# Mutating a helical minibinder against a bacterial SCP2 domain

The starting design is a 77-residue minibinder that rests its second, third and fourth helices against a bacterial SCP2 domain-containing protein, of which the target sequence may represent a single domain. All structures and binding outcomes described here come from computation rather than measurement.

Target sequence: MDHKITKDEVLKRVSSKITEIGPIGGSINIIIKELGCFHIKDSQGKNIVACEEADADCTVTLSADLYQDILDHKTSGMMAFMQGQLSIDGDMSLAMKVGELIN

Starting design: SYRELKREALRAARSAKNRKERIDAVGEAFAAFLKIRGIEGGDESEIEAKGQFFKSHFYKSDDDEELDEILEYLEQQ

A model of the two together, with the target as the first chain:
């Protein structure tokens, strides 16, 4: 049986990724439909992640099943974006950072 | 028409001489595809930004298999 990813597992993974990529220079929402919003904000040169929805410069939206498929390499974020299963709205200059966060 | 633009871009992708030309051509097909799909609320600048995002992704990536899969997907749309 495939493991269903939890909110805590997503938070842990995103928190690890955000410390690796350095200050993002803005704010990002990652909305995983069944789990909620993960808001990432560059606060005074330090990226902060919280499980809450807030105004963001760039928002990505996807299902939990899709997120798991991307992590399992069954599809790619770019393919899902083209197929309309993943949406990216707002400031596209942050979209590359989004890609790093959901891999 | 955007269907004609997509078709021309896909033809260019298949005949591209190098990787950069191929990425650029697939990116143009992608932008045309977004317009054909009728993404409401997307103005010309938003579509252009998404096309540039696509190109930037593949300029940095070594994943030619992903690029090929996307090319094949766009050809069937």
């Amino acid at each position: 049986m495939d493991h269903k990813i939890t909110k805590d597992e997503v938070l842990k993974r995103v928190s690890s990724k955000i410390t690796e990529i350095g200050p993002i220079g803005g704010s990002i929402n990652i909305i995983i439909k069944e789990l909620g919003c993960f808001h990432i904000k560059d606060s005074q040169g330090k990226n902060i992640v919280a499980c809450e929805e807030a105004d963001a410069d760039c928002t990505v939206t996807l299902s939990a099943d899709l997120y798991q498929d991307i992590l399992d390499h069954k599809t790619s974020g770019m393919m899902a974006f083209m197929q309309g299963q993943l949406s990216i709205d707002g400031d596209m200059s942050l979209a590359m950072k989004v890609g790093e966060l959901i891999n | 028409s955007y269907r004609e633009l997509k078709r021309e871009a896909l033809r260019a992708a298949r005949s591209a001489k190098n990787r950069k030309e191929r990425i650029d051509a697939v990116g143009e097909a992608f932008a045309a595809f977004l317009k054909i799909r009728g993404i409401e609320g997307g103005d010309e600048s938003e579509i252009e930004a998404k096309g540039q995002f696509f190109k930037s992704h593949f300029y940095k990536s070594d994943d030619d298999e992903e690029l090929d899969e996307i090319l094949e997907y766009l050809e069937q749309q």

The site is largely hydrophobic and rich in methionine. One target helix presents M78, M79, F81, M82 and Q83, another presents M92, A95 and M96, and I88 and D89 lie on a strand. Binder F53 reaches across both helices, while F30, F54, H57, F58, I70, Y73 and L74 gather around the first. Binder A49 and K50 meet target M92, and K60 meets M96. Hydrogen bonds link binder R37 to the backbone of target M82, and binder E66 to target S76.

In each round, a script makes one mutation in the reference, meaning the best design so far. The starting design is the first reference.

## Round 1: I70L

Binder I70, on helix 4, lies against target M78, M79 and M82. Its mutation to leucine is predicted to be tolerated, without gain, so the reference stands. L70 meets the same methionines, although binder E66 loses its packing against S76. The two isomers probably supply equivalent hydrophobic surface.

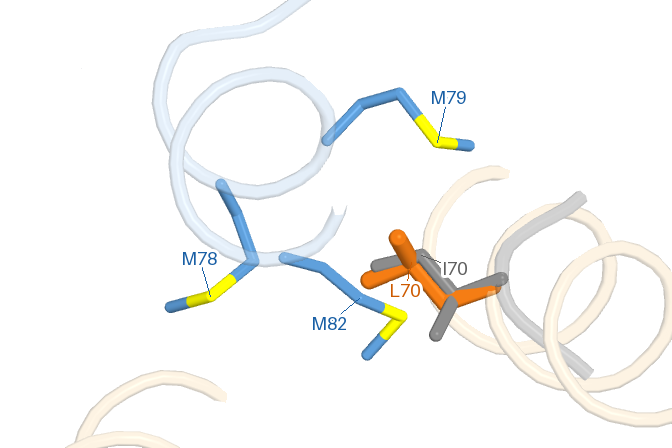
I70L beside target M78, M79 and M82, with the old side chain in gray, the new one in orange and target residues in blue. Only one of the repeated predictions is pictured each time, with dashes for its possible hydrogen bonds; a bond that most other predictions lack is treated as absent in the text.

## Round 2: S45A

S45 sits on binder helix 3 and has no persistent contact with the target. Alanine here is predicted to be harmless, and the reference is unchanged. A45 also stays clear of the target, which likely explains why the missing hydroxyl makes little difference.

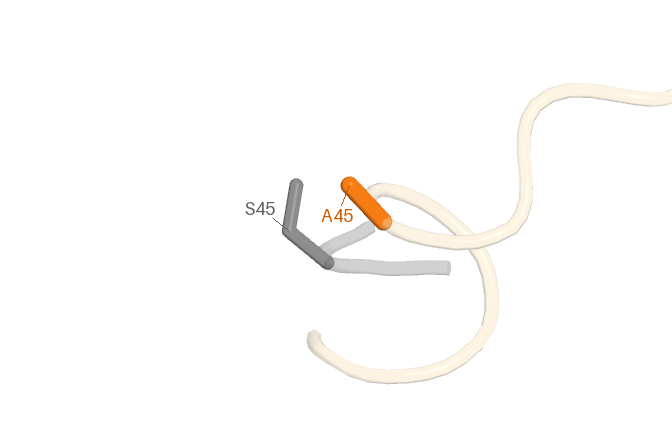
S45A, with no target residue near enough to be drawn.

## Round 3: H57R

Arginine replaces binder H57, a helix 3 residue whose ring leans on target M78. The mutation is computed to be unfavorable and is discarded. R57 only grazes M78. Binder F30 picks up M78 and F33 picks up M82, but A49 loses M92 and F53 loses F81 and I88. A flexible, charged chain appears to be a poor substitute for a ring on this nonpolar surface.

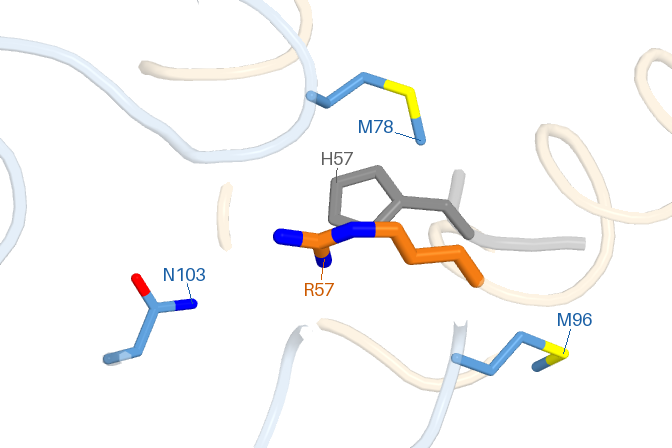
H57R with target M78, M96 and N103.

## Round 4: E66L

On helix 4, binder E66 touches target S76 and forms a hydrogen bond with it. Leucine in its place is predicted to be advantageous, and this variant becomes the reference. L66 cannot form the hydrogen bond, but it stays against S76 and extends to M78 and M79, while binder I70 loses M78. Covering the methionines with a nonpolar side chain is probably worth more than an exposed hydrogen bond, for which water competes.

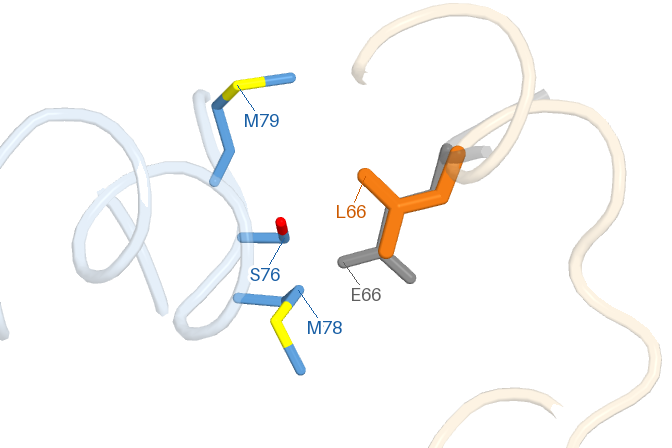
E66L with target S76, M78 and M79.

## Round 5: F30Y

Binder F30 projects from helix 2 onto target F81 and M82, and the mutation adds a hydroxyl to its ring. This is predicted to be damaging, so phenylalanine stays. Y30 retains M82 but loses F81. The polar tip may be hard to accommodate among hydrophobic neighbors, displacing the ring.

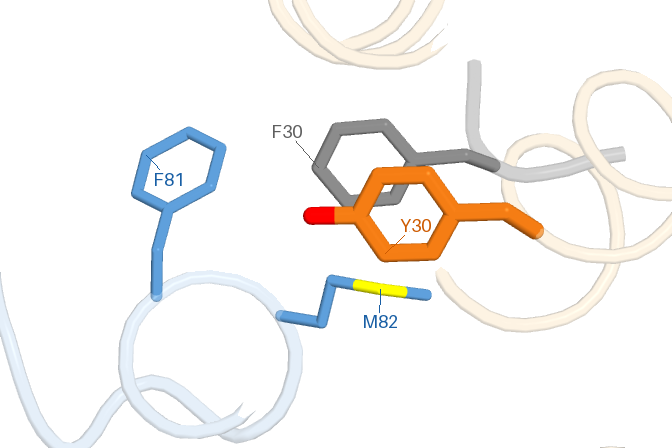
F30Y with target F81 and M82.

## Round 6: F58Q

F58, on binder helix 3, contacts target M78 and is changed to glutamine. The mutation is predicted to be severely harmful and is rejected. The variant has no reliably modelled binding arrangement, so its contacts cannot be described. Glutamine plausibly lacks the hydrophobic bulk needed to cover M78 or to support the binder's own fold.

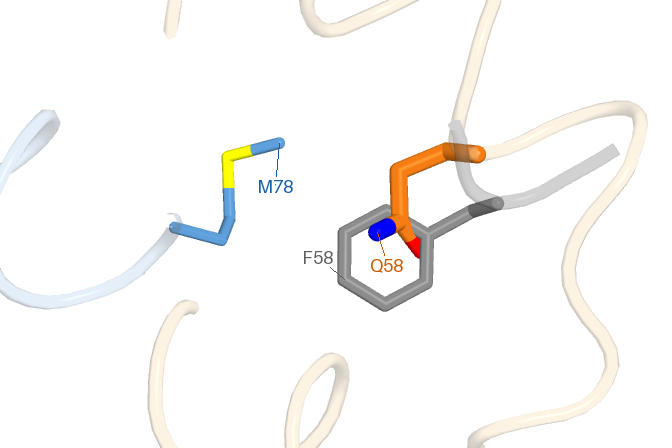
F58Q beside target M78, with the variant superimposed on the earlier design's pose.

## Round 7: K60Q

Binder K60 lies against target M96 from helix 3. Exchanging it for glutamine is predicted to be tolerated, leaving the reference as it is. Q60 keeps the contact, suggesting that the positive charge contributes little here.

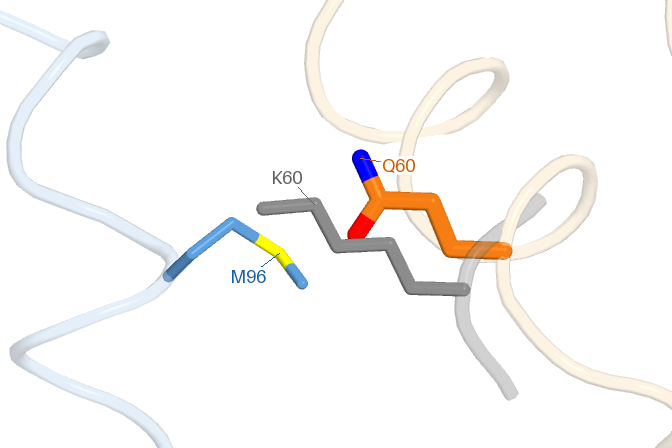
K60Q with target M96.

## Round 8: F54V

In the current reference, binder F54 on helix 3 touches target M78 and M82. The much smaller valine is computed to be favorable, and F54V joins E66L in the reference. V54 merely brushes M78 and F81, so added contact does not explain the gain. One possibility is that the large ring crowds the interface and its removal lets the neighbors settle.

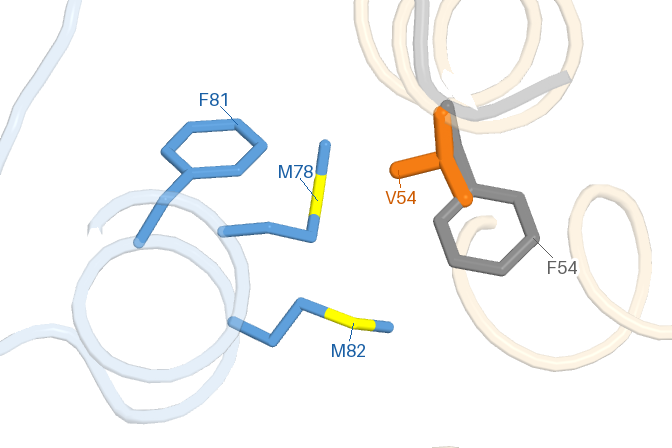
F54V with target M78, F81 and M82.

## Round 9: F53I

Binder F53 spans target M78, F81, I88, M92, A95 and M96 from helix 3. Its mutation to isoleucine is predicted to be harmful and is not kept. I53 holds F81, M92 and A95 but loses M78, I88 and M96. Binder V54 gains M82 and S56 gains M96, evidently without compensating. The shorter, branched side chain probably underfills a space shaped for a phenyl ring.

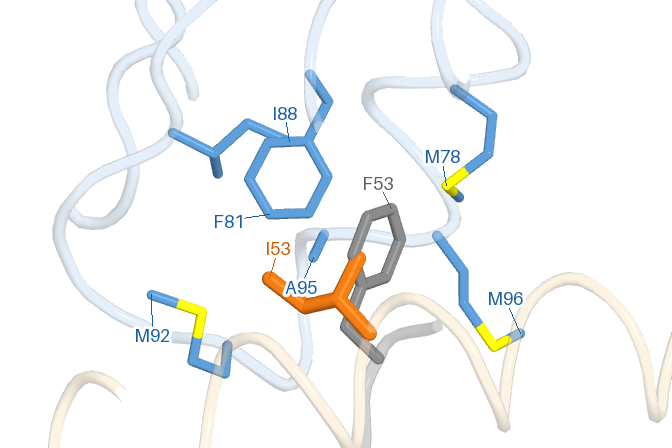
F53I among target M78, F81, I88, M92, A95 and M96.

## Round 10: H57F

Binder H57, still resting on target M78, now becomes phenylalanine. The change is predicted to be helpful, and the reference takes on H57F alongside E66L and F54V. F57 touches both M78 and M96, and binder I70 regains M78. Unlike arginine, phenylalanine preserves a flat ring, and its nonpolar face likely suits the methionines better than histidine does.

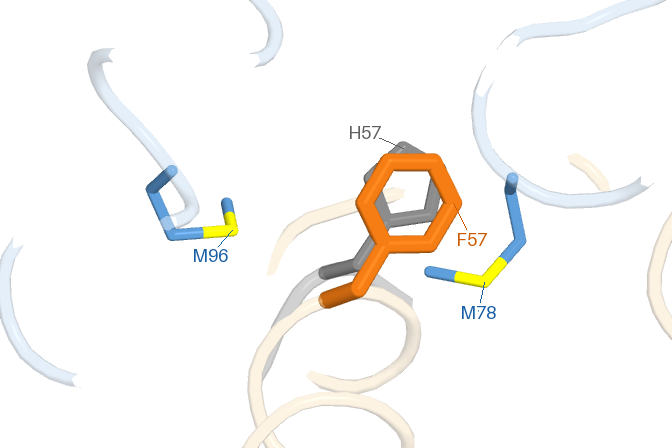
H57F with target M78 and M96.

## Round 11: K50Y

In the reference, binder K50 lays its chain along target F81 and M92 and forms a salt bridge with D89. Tyrosine at this helix 3 position is computed to be unfavorable, and lysine remains. Y50 keeps F81 and M92 and hydrogen-bonds to the backbone of I88, but the salt bridge is gone. Binder V54 gains M82, while A49 loses M92 and L74 loses M82. The new bond probably fails to repay the lost charge pair and disturbed packing.

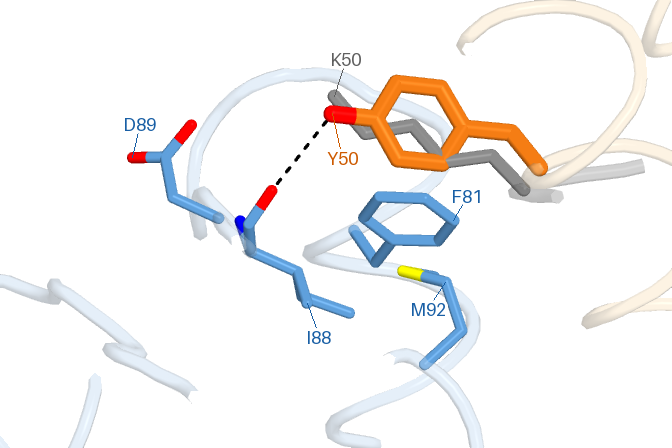
K50Y with target F81, I88, D89 and M92.

## Round 12: E69A

Binder E69, on helix 4, makes only glancing contact with target M79. Trimming it to alanine is predicted to be harmless, with no change of reference. A69 is just as marginal a neighbor of M79, so the position seems peripheral.

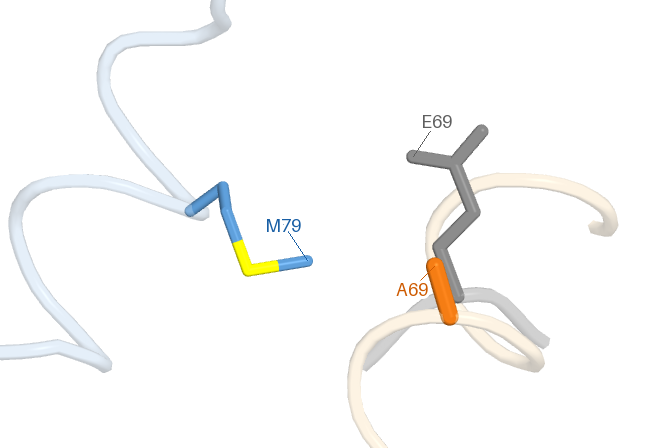
E69A with target M79.

## Round 13: F57M

Methionine replaces binder F57, which bridges target M78 and M96. This mutation is predicted to be highly damaging and is dropped. M57 reaches the same partners, while binder I70 loses M78, L74 loses M82 and V54 gains M82. These shifts do not fully explain so large a penalty. Taken with the arginine result, it suggests that position 57 needs a rigid ring, and that hydrophobicity alone is insufficient.

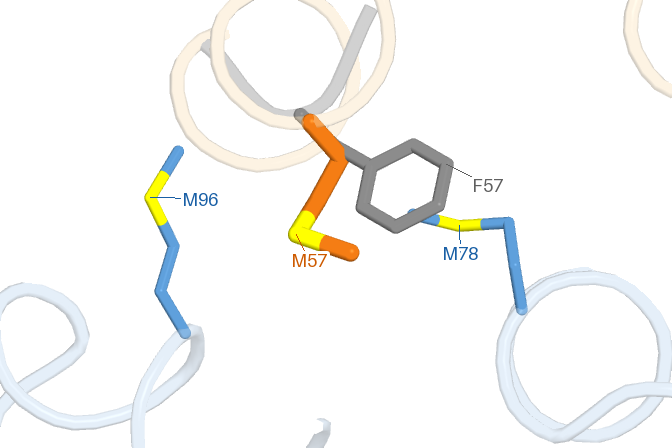
F57M with target M78 and M96.

## Round 14: Y73E

Binder Y73 on helix 4 lies against target Q83 in the reference. Its replacement by glutamate is computed to be strongly unfavorable, so tyrosine is retained. E73 actually touches more of the target, meeting M79 and M82 as well as Q83. The likely cost is the loss of an aromatic surface and the placement of a carboxylate against methionines that cannot offset its charge.

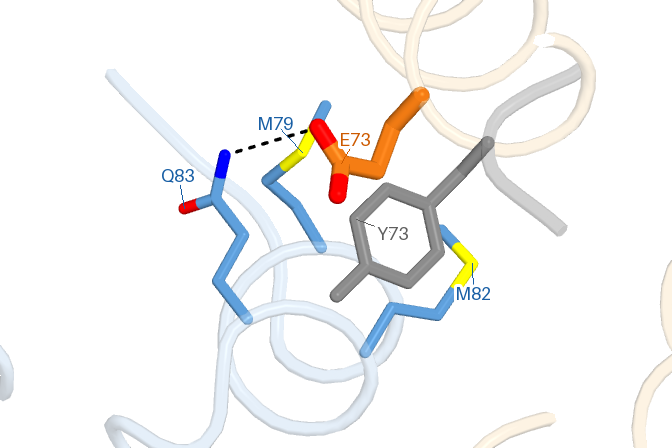
Y73E with target M79, M82 and Q83.

## Round 15: E48R

E48, on binder helix 3, has no lasting contact with the target. Reversing its charge with arginine is predicted to be tolerated, and the reference holds. R48 finds no stable partner on the target either, presumably leaving its charge to the solvent.

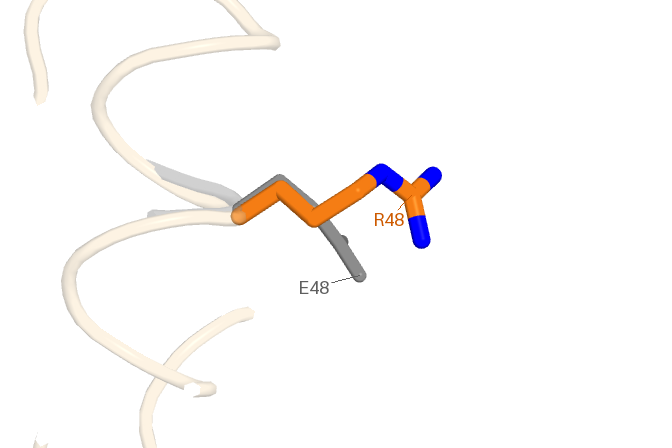
E48R, with no target residue close enough to show.

## Round 16: E40S

Binder E40 lies in a loop and just brushes target G84. A serine here is predicted to be harmless, though it does not displace the reference. S40 has no consistent target contact, implying that the original one adds little.

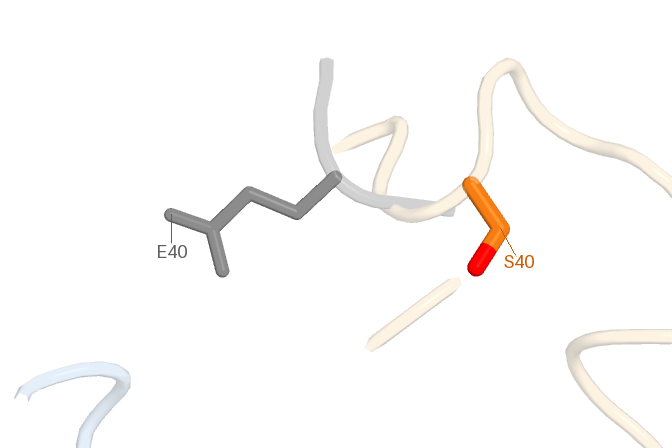
E40S, with the old binder superimposed on the new pose and no target residue near enough to be drawn.

## Round 17: K60S

Binder K60, by now only lightly touching target M96, is shortened to serine. The mutation is predicted to be tolerated, and the reference keeps its lysine. S60 has a similarly faint contact. Together with the glutamine result, this suggests that neither length nor charge matters much here.

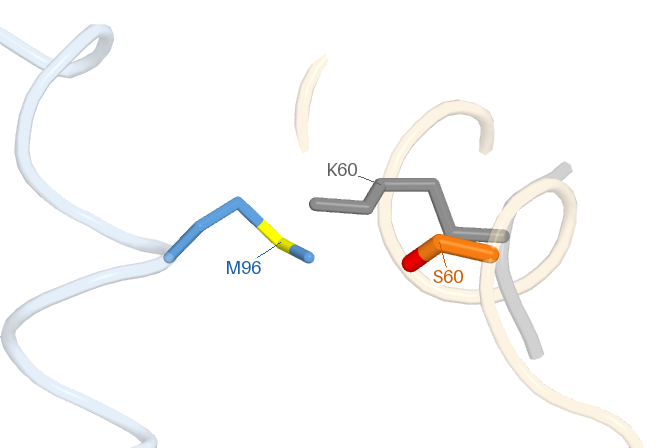
K60S with target M96.

## Round 18: F58T

Threonine takes the place of binder F58, which lies against target M78. The mutation is computed to be markedly unfavorable and is set aside. T58 no longer holds a contact with the target. Binder V54 gains M78 and E69 gains M79, while I70 loses M78. As with glutamine, a smaller, more polar residue apparently cannot replace the ring.

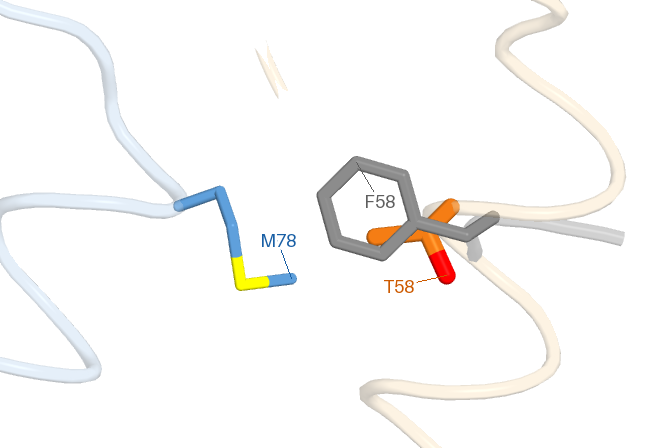
F58T with target M78.

## Round 19: F53W

Binder F53, now contacting target M78, F81, M92, A95 and M96, is enlarged to tryptophan. This is predicted to be very harmful, and the reference is retained. W53 gains I88, loses M96 and keeps the other partners, a modest exchange for so large a penalty. The indole may be too bulky to seat properly. Since isoleucine also fares worse, the space seems closely matched to phenylalanine.

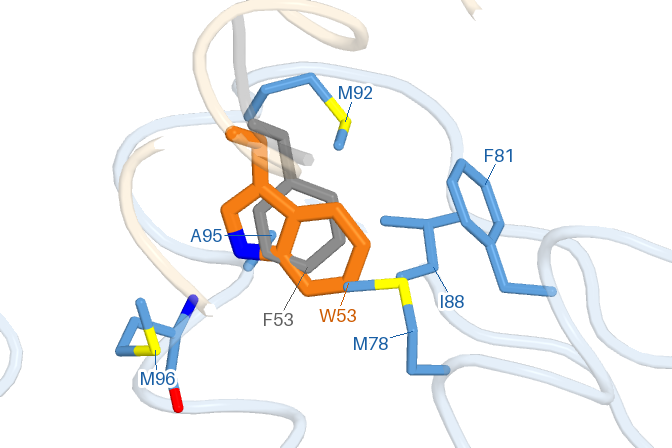
F53W among target M78, F81, I88, M92, A95 and M96.

## The final design and what the target favors

The best design carries E66L, F54V and H57F. It is predicted to bind far better than the starting design, and its interface is modelled with confidence.

Final design: SYRELKREALRAARSAKNRKERIDAVGEAFAAFLKIRGIEGGDESEIEAKGQFVKSFFYKSDDDELLDEILEYLEQQ

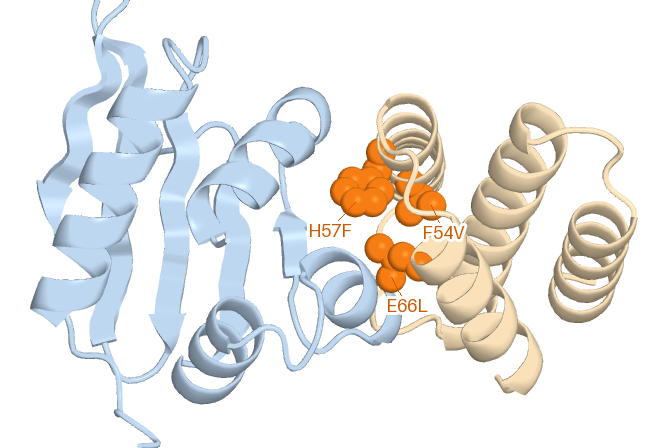
The whole final complex, with the target in pale blue, the binder in pale orange and side chains that differ from the start as orange spheres.

The predictions favor a close-fitting hydrophobic surface over the target's methionines, built around phenylalanines. Binder F53 spans M78, F81, M92, A95 and M96, F57 bridges M78 and M96, F58 covers M78, and F30 meets F81 and M82. Among these rings, position 54 does better with valine than with another phenylalanine.

On binder helix 4, the predictions favor leucine at 66, which ends up against target M78, and accept isoleucine or leucine at 70 over M78, M79 and M82. L74 adjoins M82, and tyrosine is preferred to glutamate at 73, beside Q83. The charged residue worth keeping is binder K50, whose chain lies along target F81 and M92 while its tip pairs with D89. Binder positions 40, 45, 48, 60 and 69 are indifferent to the mutations tried.

The predictions argue against polar or charged replacements at the methionine patch, flexible chains at 57, a hydroxyl on the ring at 30, and either shrinking or enlarging F53. Touching more of this target is not enough, since the favored side chains are those whose shape and polarity suit the surface they meet.